Mutations in a minibinder against a C1q domain-containing protein

The target is a C1q domain-containing protein from Pteriomorphia, possibly a single domain of it: MSKSITNPSIGRRLIFDVVKTNQGGGYNSHTGVFTCPKTGIYVFVWVLRLYSAHHSTELMINNSVYGSIYLNNVNRDSSISSTVVAHVSEGDSIYVRIHSSYKGSGLLISDKHGRPAFSGWLLN

The starting design is a minibinder of 72 residues: MSEEERERIKAEHLEDALEMYDMMPPENQEEYMRLFAEFLRSIDENPDLAKRPGAGGSSSAPPYFFYFQAKQ

Here is the predicted structure of the unmutated complex.
């Protein structure tokens, strides 16, 4: 995620634009989309950090929701994460977005003390 | 792939995984590390999976792993 986001809109795709590792080349840091390079079972994990906010996020595989996380905190700075294990076909698009119909509120934080992240790997 | 290169790749991925681990809530850490340990074991059991993309053929690239952060 390129920086802290104040009150992101419904359905906004989250972009994790700082490349740490991209083995296999599937993730596009400009679009925030992992394009599956090889059919198989994958693990996807995302971590978000919220301050005095409530948001729901979804892991999308193409047009289907495969997982979601929700955090509501008051006067707190905390993280939440979820893991999805799913069969994914070559060419599928995987990304994280703000929930398509839940209007949340508040700040998604990214700074030197904690950066939201998105990671995944081919399990088999 | 040499044993040395395999160990280097595993160490790089572990460094990334531990950074992610430190950010996530404690209740998620055990499942996350268990799944990541399975990934590392797959590299040990199938050393060819750790090769660069295309090294063993177009569809037999090393285990796909990515780790991305929000900037700031």
């Amino acid at each position: 995620m390129s920086k802290s986001i104040t009150n992101p809109s419904i359905g906004r795709r989250l972009i994790f634009d700082v490349v740490k590792t991209n083995q296999g080349g599937g993730y596009n840091s400009h679009t925030g989309v992992f394009t599956c390079p090889k059919t198989g079972i994958y693990v996807f994990v995302w971590v978000l950090r919220l301050y005095s906010a409530h948001h729901s996020t979804e892991l999308m595989i193409n047009n289907s929701v495969y997982g979601s996380i929700y955090l509501n905190n008051v006067n707190r700075d905390s993280s939440i994460s979820s893991t999805v294990v799913a069969h994914v076909s070559e060419g599928d698009s995987i990304y994280v977005r703000i929930h398509s119909s839940y209007k949340g509120s508040g700040l998604l934080i990214s700074d030197k003390h904690g950066r939201p992240a998105f990671s995944g790997w081919l399990l088999n | 792939m040499s044993e040395e290169e395999r160990e280097r790749i595993k160490a790089e991925h572990l460094e990334d995984a531990l950074e992610m681990y430190d950010m996530m809530p404690p209740e998620n850490q055990e499942e996350y590390m268990r799944l990541f340990a399975e990934f590392l074991r797959s590299i040990d059991e199938n050393p060819d999976l750790a090769k660069r993309p295309g090294a063993g053929g177009s569809s037999s690239a090393p285990p796909y792993f990515f780790y991305f952060q929000a900037k700031q």

The site is made mostly of the target's β-strands. Two binder helices lie over a hydrophobic surface that includes target V43, V45, V47 and W121. A short binder strand, F65 to Q69, pairs with the backbone of target segments D17 to Q23 and F118 to G120, and the binder's tail reaches the loops around target S2 and S110.

All structures and outcomes here are computed predictions, and none has been checked by experiment. Residues belong to the binder unless marked as the target's.

Trial 1. Consider Q69→E, which is predicted to bind far more weakly than the starting design. Q69, at the end of the strand, pairs with the backbone of target D17 and V18 and rests against target K20 and R115. Glutamate might seem suited to those basic neighbours, but the mutant cannot be placed reliably, and the contacts do not explain why. Q69 stays.

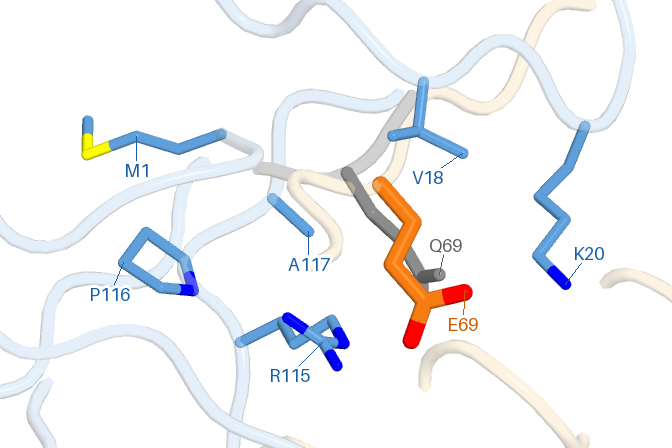
Q69→E beside target V18, K20 and R115, with the old side chain in gray, the new one in orange and target residues in blue. Dashes in these pictures mark polar contacts in a single prediction; the text goes by what most predictions agree on, which may be fewer bonds.

Trial 2. The F65→S change hurts predicted binding. F65 begins the strand, lying against target T21 and W121 while its backbone hydrogen-bonds to that of target Q23. With serine, the binder's position becomes uncertain. A small hydroxyl side chain probably cannot replace the ring's packing against tryptophan, and the mutation is dropped.

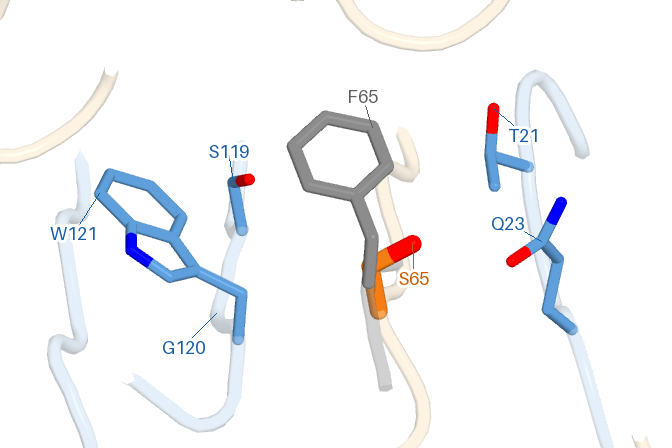
F65→S with target T21, Q23 and W121.

Trial 3. With F65→N, modelled binding suffers badly, and no dependable arrangement of the complex emerges. Asparagine is larger than serine but still polar, and it is generally a poor strand former. It may both give up the packing on target W121 and unsettle the backbone pairing, so F65 remains.

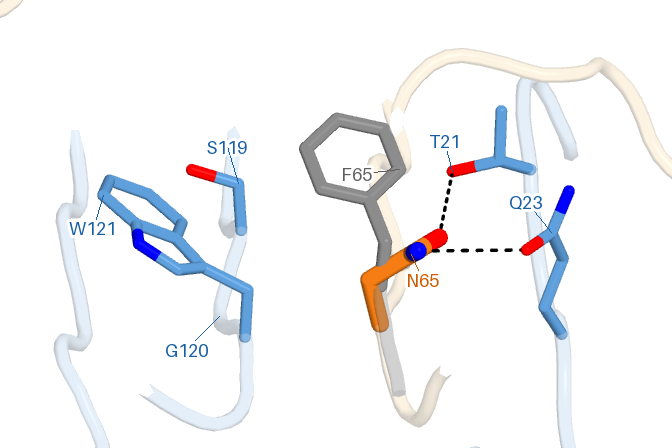
F65→N near target T21, Q23, G120 and W121.

Trial 4. Within the binder, F65→K sharply decreases predicted affinity, again leaving the binding geometry unresolved. Lysine has a long aliphatic stem, but it is flexible and ends in a charge. Like serine and asparagine, it lacks the flat hydrophobic face that seems to suit target W121. The starting design is still the best design so far.

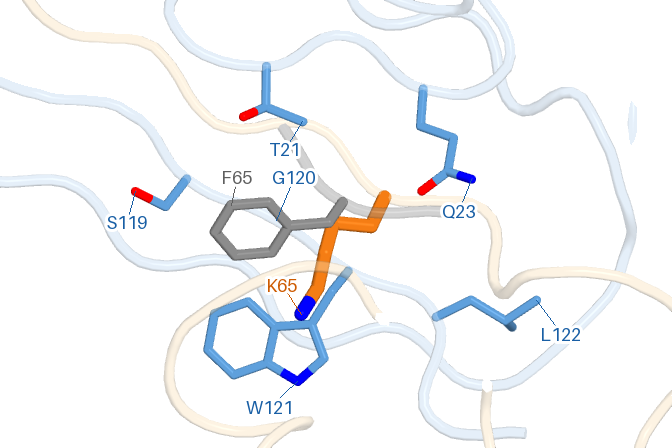
F65→K among target T21, Q23, W121 and L122.

Trial 5. Consider E31→T + S60→W + F66→I, which greatly worsens computed binding. Neither E31 in the second helix nor S60 in a loop has a lasting contact, whereas F66 sits among target F34, F44 and F118 to G120. Removing its ring from that aromatic cluster is a plausible cause, but the mutations are not separated and the variant has no trustworthy placement. None is kept.

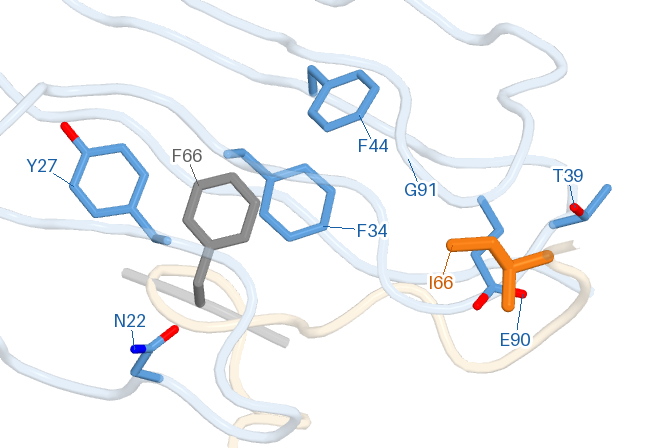
F66→I, with the variant laid onto the earlier design's pose, near target Y27, F34 and F44.

Trial 6. The D16→Q change helps predicted binding. Both side chains hydrogen-bond from the first helix to target T21, and the longer, neutral amide may do so more comfortably, at a lower cost for shedding water. Elsewhere, E38 gains contact with target L123. Q16 joins the best design so far.

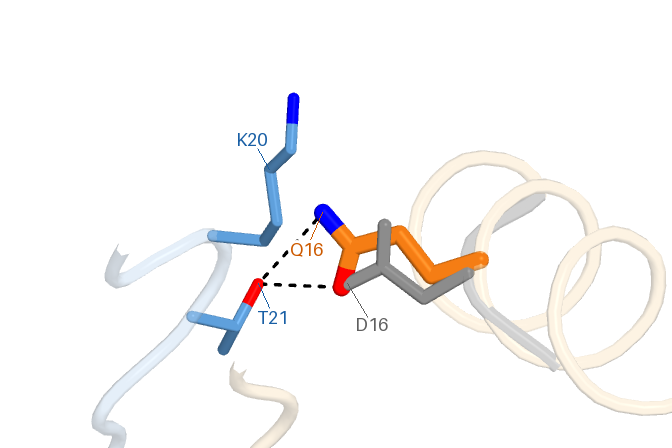
D16→Q beside target K20 and T21.

Trial 7. As for R52→V + F65→A + A70→I, expected binding suffers heavily. Beforehand, loop residue R52 only grazes target Q23, F65 lies against target T21 and W121, and A70 in the tail touches target M1 and P116. The new contacts cannot be read with confidence. Loss of the F65 ring fits the earlier single mutations, though the other changes, including added bulk at position 70, could contribute. The set is discarded.

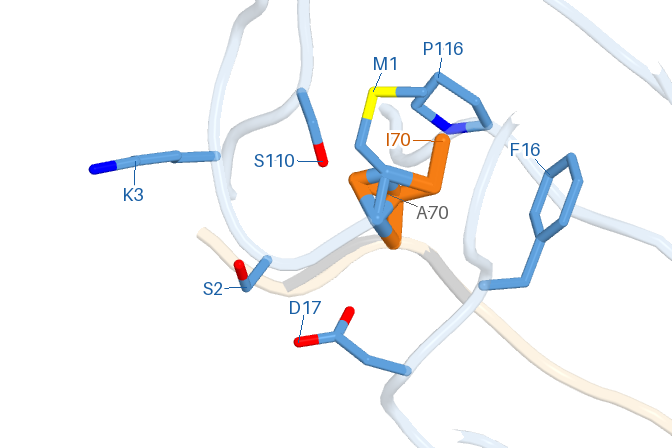
A70→I among target M1, S2, S110 and P116.

Trial 8. Within the binder's first helix, H13→F increases computed affinity. Histidine makes only marginal contact with target T21, while phenylalanine settles against target Q23, as P62 now does too. The larger nonpolar ring probably covers this edge of the site more fully. F13 is carried forward with Q16.

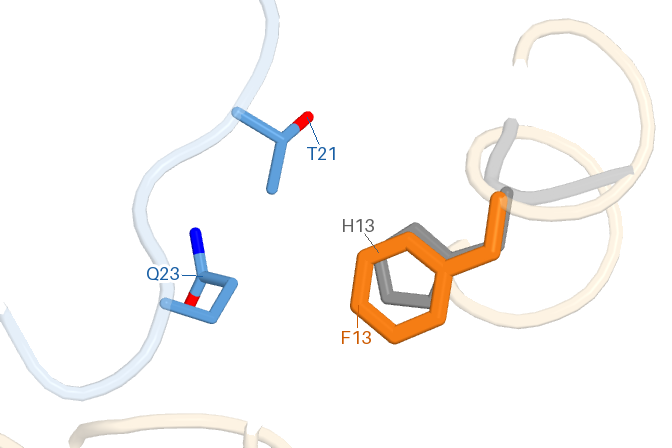
H13→F beside target T21 and Q23.

Trial 9. Consider M20→L + Y21→S + K71→R, which is predicted to improve binding. In the first helix, L20 keeps contact with target V47 but gives up methionine's reach to target V45, W46, A117 and S119. Position 21 has no consistent contact either way. In the tail, R71 retains backbone hydrogen bonds to target S2 and S110, loses others, and forms a salt bridge with target D17. That charge pair is an attractive explanation, although its effect is not isolated. All three mutations are kept.

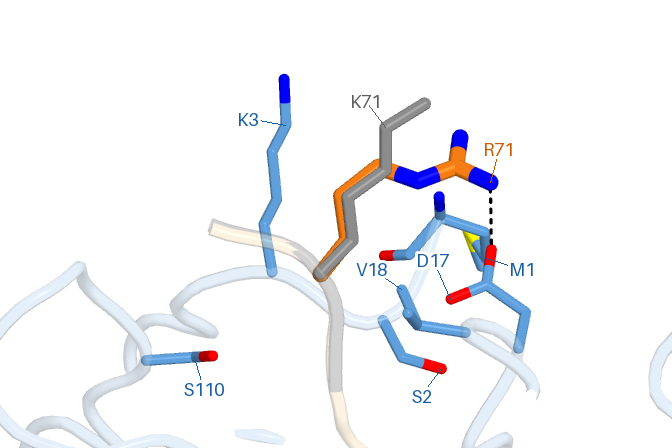
K71→R with target S2, D17, V18 and S110.

Trial 10. The E38→F + F68→Y + R71→A change severely hurts modelled binding. F38 touches target L123 as glutamate does. In the strand, Y68 stays against target F16, V19 and Y27 but loses target N22 and S29, and A71 cannot make the salt bridge to target D17. Q16, M23 and M24 also lose packing. A poorly accommodated hydroxyl, the missing charge or both may be responsible, and the set is dropped.

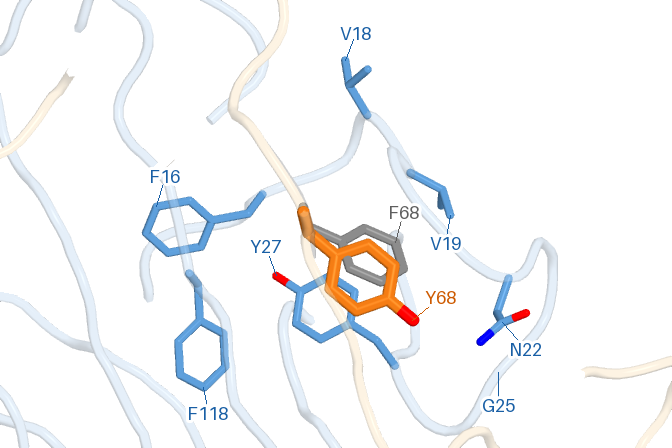
F68→Y among target F16, V19, N22, Y27 and F118.

Trial 11. On the matter of E38→Y, predicted binding is essentially unaffected. Glutamate in the second helix rests on target L123, while tyrosine merely brushes it. The ring apparently finds little to pack against at this rim of the interface, so the best design so far keeps E38.

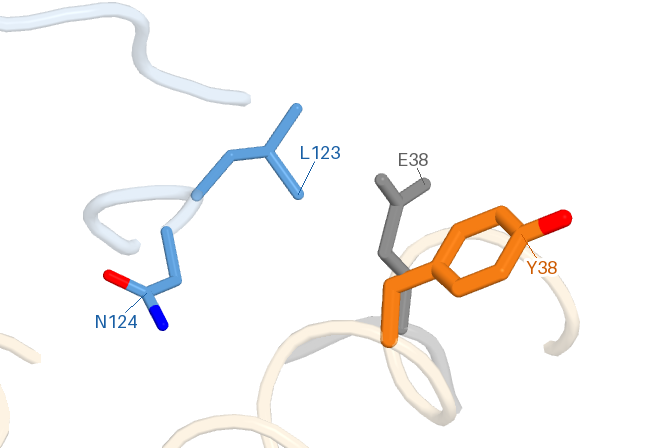
E38→Y beside target L123 and N124.

Trial 12. Within the binder, N28→E + E38→V + A61→S increases expected affinity. In the second helix, E28 trades asparagine's hydrogen bonds to target S81 for packing, and V38 touches target N124 as well as L123. In the loop, S61 turns a faint contact with target K38 into a hydrogen bond. E19 also gains a salt bridge to target K20 and L20 reaches target V45 and A117, while M24 leaves target V47. The compact valine, the new hydroxyl or a reseating of the helices could each help. The three go forward together.

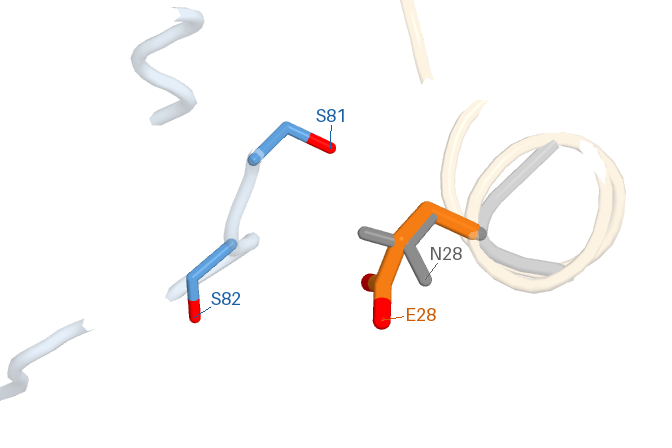
N28→E next to target S81 and S82.

Trial 13. Consider Y32→L + P62→V + Q72→N, which makes predicted binding much worse. In the second helix, L32 still meets target V45 and W121, but without a ring. V62 remains peripheral near target Q23, and the shorter N72 loses contact with target K112 and the hydrogen bond to target R115. Q16 also parts from target K20, and L20 from target V47. Less aromatic surface, a looser loop and a shorter reach are all possible causes. None of the mutations is retained.

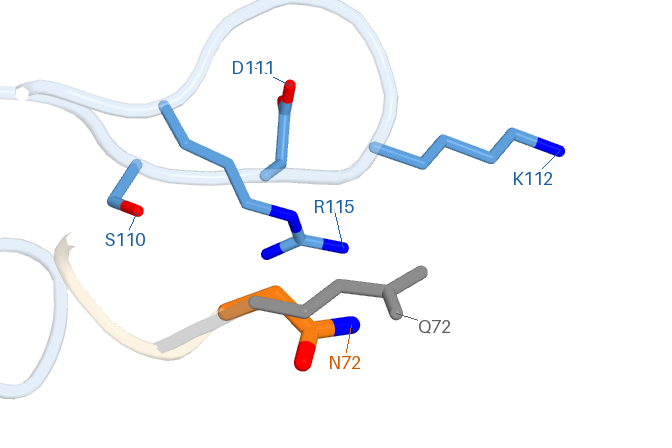
Q72→N near target D111, K112 and R115.

Trial 14. The Y64→G change hurts computed binding. Just before the strand, Y64 nestles among target G24, P37, K38 and L122 and pairs with the backbone of the last. Glycine only skims the surface, and S61 loses its hydrogen bond to target K38, although P63 now touches that lysine. The ring probably anchors a loop that glycine leaves too mobile, so Y64 stays.

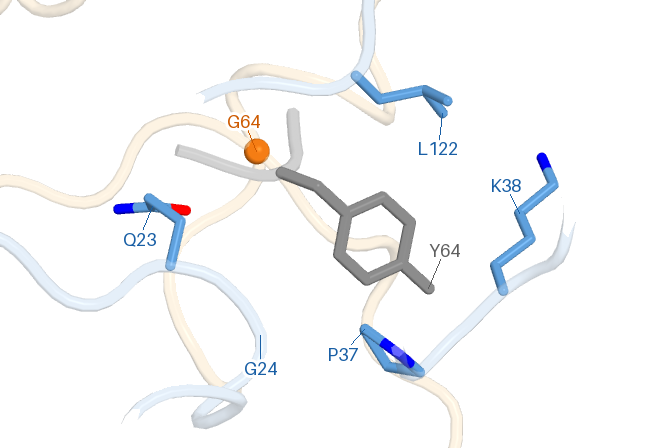
Y64→G among target G24, P37, K38 and L122.

Trial 15. With Q69→E, now made in the best design so far, predicted binding suffers. This time the complex is interpretable, and E69 keeps glutamine's backbone pairing and its packing on target K20 and R115, without a salt bridge to either. E19 loses its own bridge to target K20, and M23 its backbone hydrogen bond to target S79. An acid that is partly buried without compensation could account for both trials at this position. Q69 is retained.

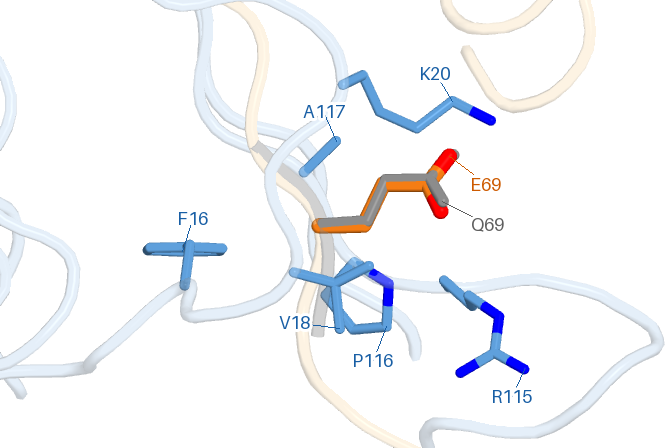
Q69→E with target V18, K20, R115 and A117.

Trial 16. Within the binder, L20→M leaves modelled affinity about the same. Both residues cover target V45, V47 and A117. Methionine adds target W46, while elsewhere S61 loses its hydrogen bond to target K38. Either hydrophobic side chain seems adequate, which suggests that leucine is not the main source of the gain in trial 9. L20 stays.

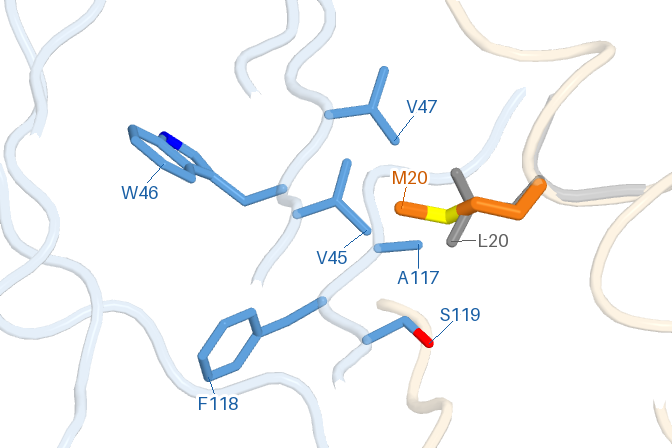
L20→M over target V45, W46, V47 and A117.

The best design overall comes from trial 12 and carries H13→F + D16→Q + M20→L + Y21→S + N28→E + E38→V + A61→S + K71→R. It is predicted to bind far better than the starting design, and its interface is modelled with confidence.

Its sequence is: MSEEERERIKAEFLEQALELSDMMPPEEQEEYMRLFAVFLRSIDENPDLAKRPGAGGSSSSPPYFFYFQARQ

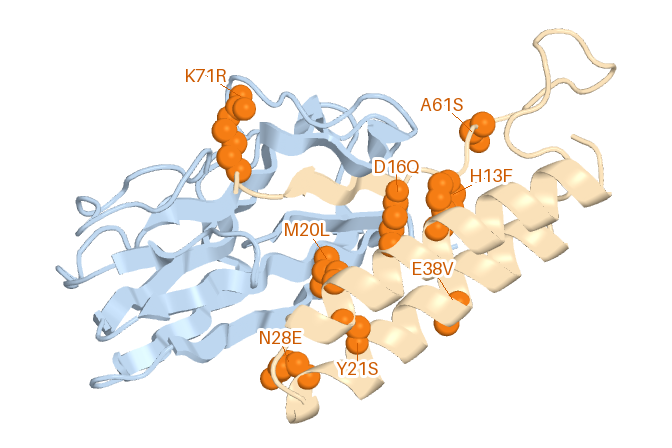
The whole final complex, with the target in pale blue, the binder in pale orange and the side chains that differ from the start as orange spheres.

Against this target, the predictions favor a backbone-paired strand with aromatic residues in and beside it. Single mutations support Y64, near target P37 and L122, and F65, against target W121. F66 and F68 sit among the target's aromatic residues and also look worth preserving, though they are changed only in combinations. Position 69 does better with neutral glutamine than with glutamate, despite its basic neighbours.

On the helices, the predictions favor phenylalanine at 13, glutamine at 16 and either leucine or methionine at 20. With less certainty, because the evidence comes from grouped mutations, they favor tyrosine at 32, valine at 38, serine at 61 facing target K38, arginine at 71 facing target D17, and glutamine at 72 reaching target R115. Tyrosine at 38 brings no predicted benefit. The clearest things to avoid are glycine at 64, a small, polar or charged side chain at 65, and glutamate at 69.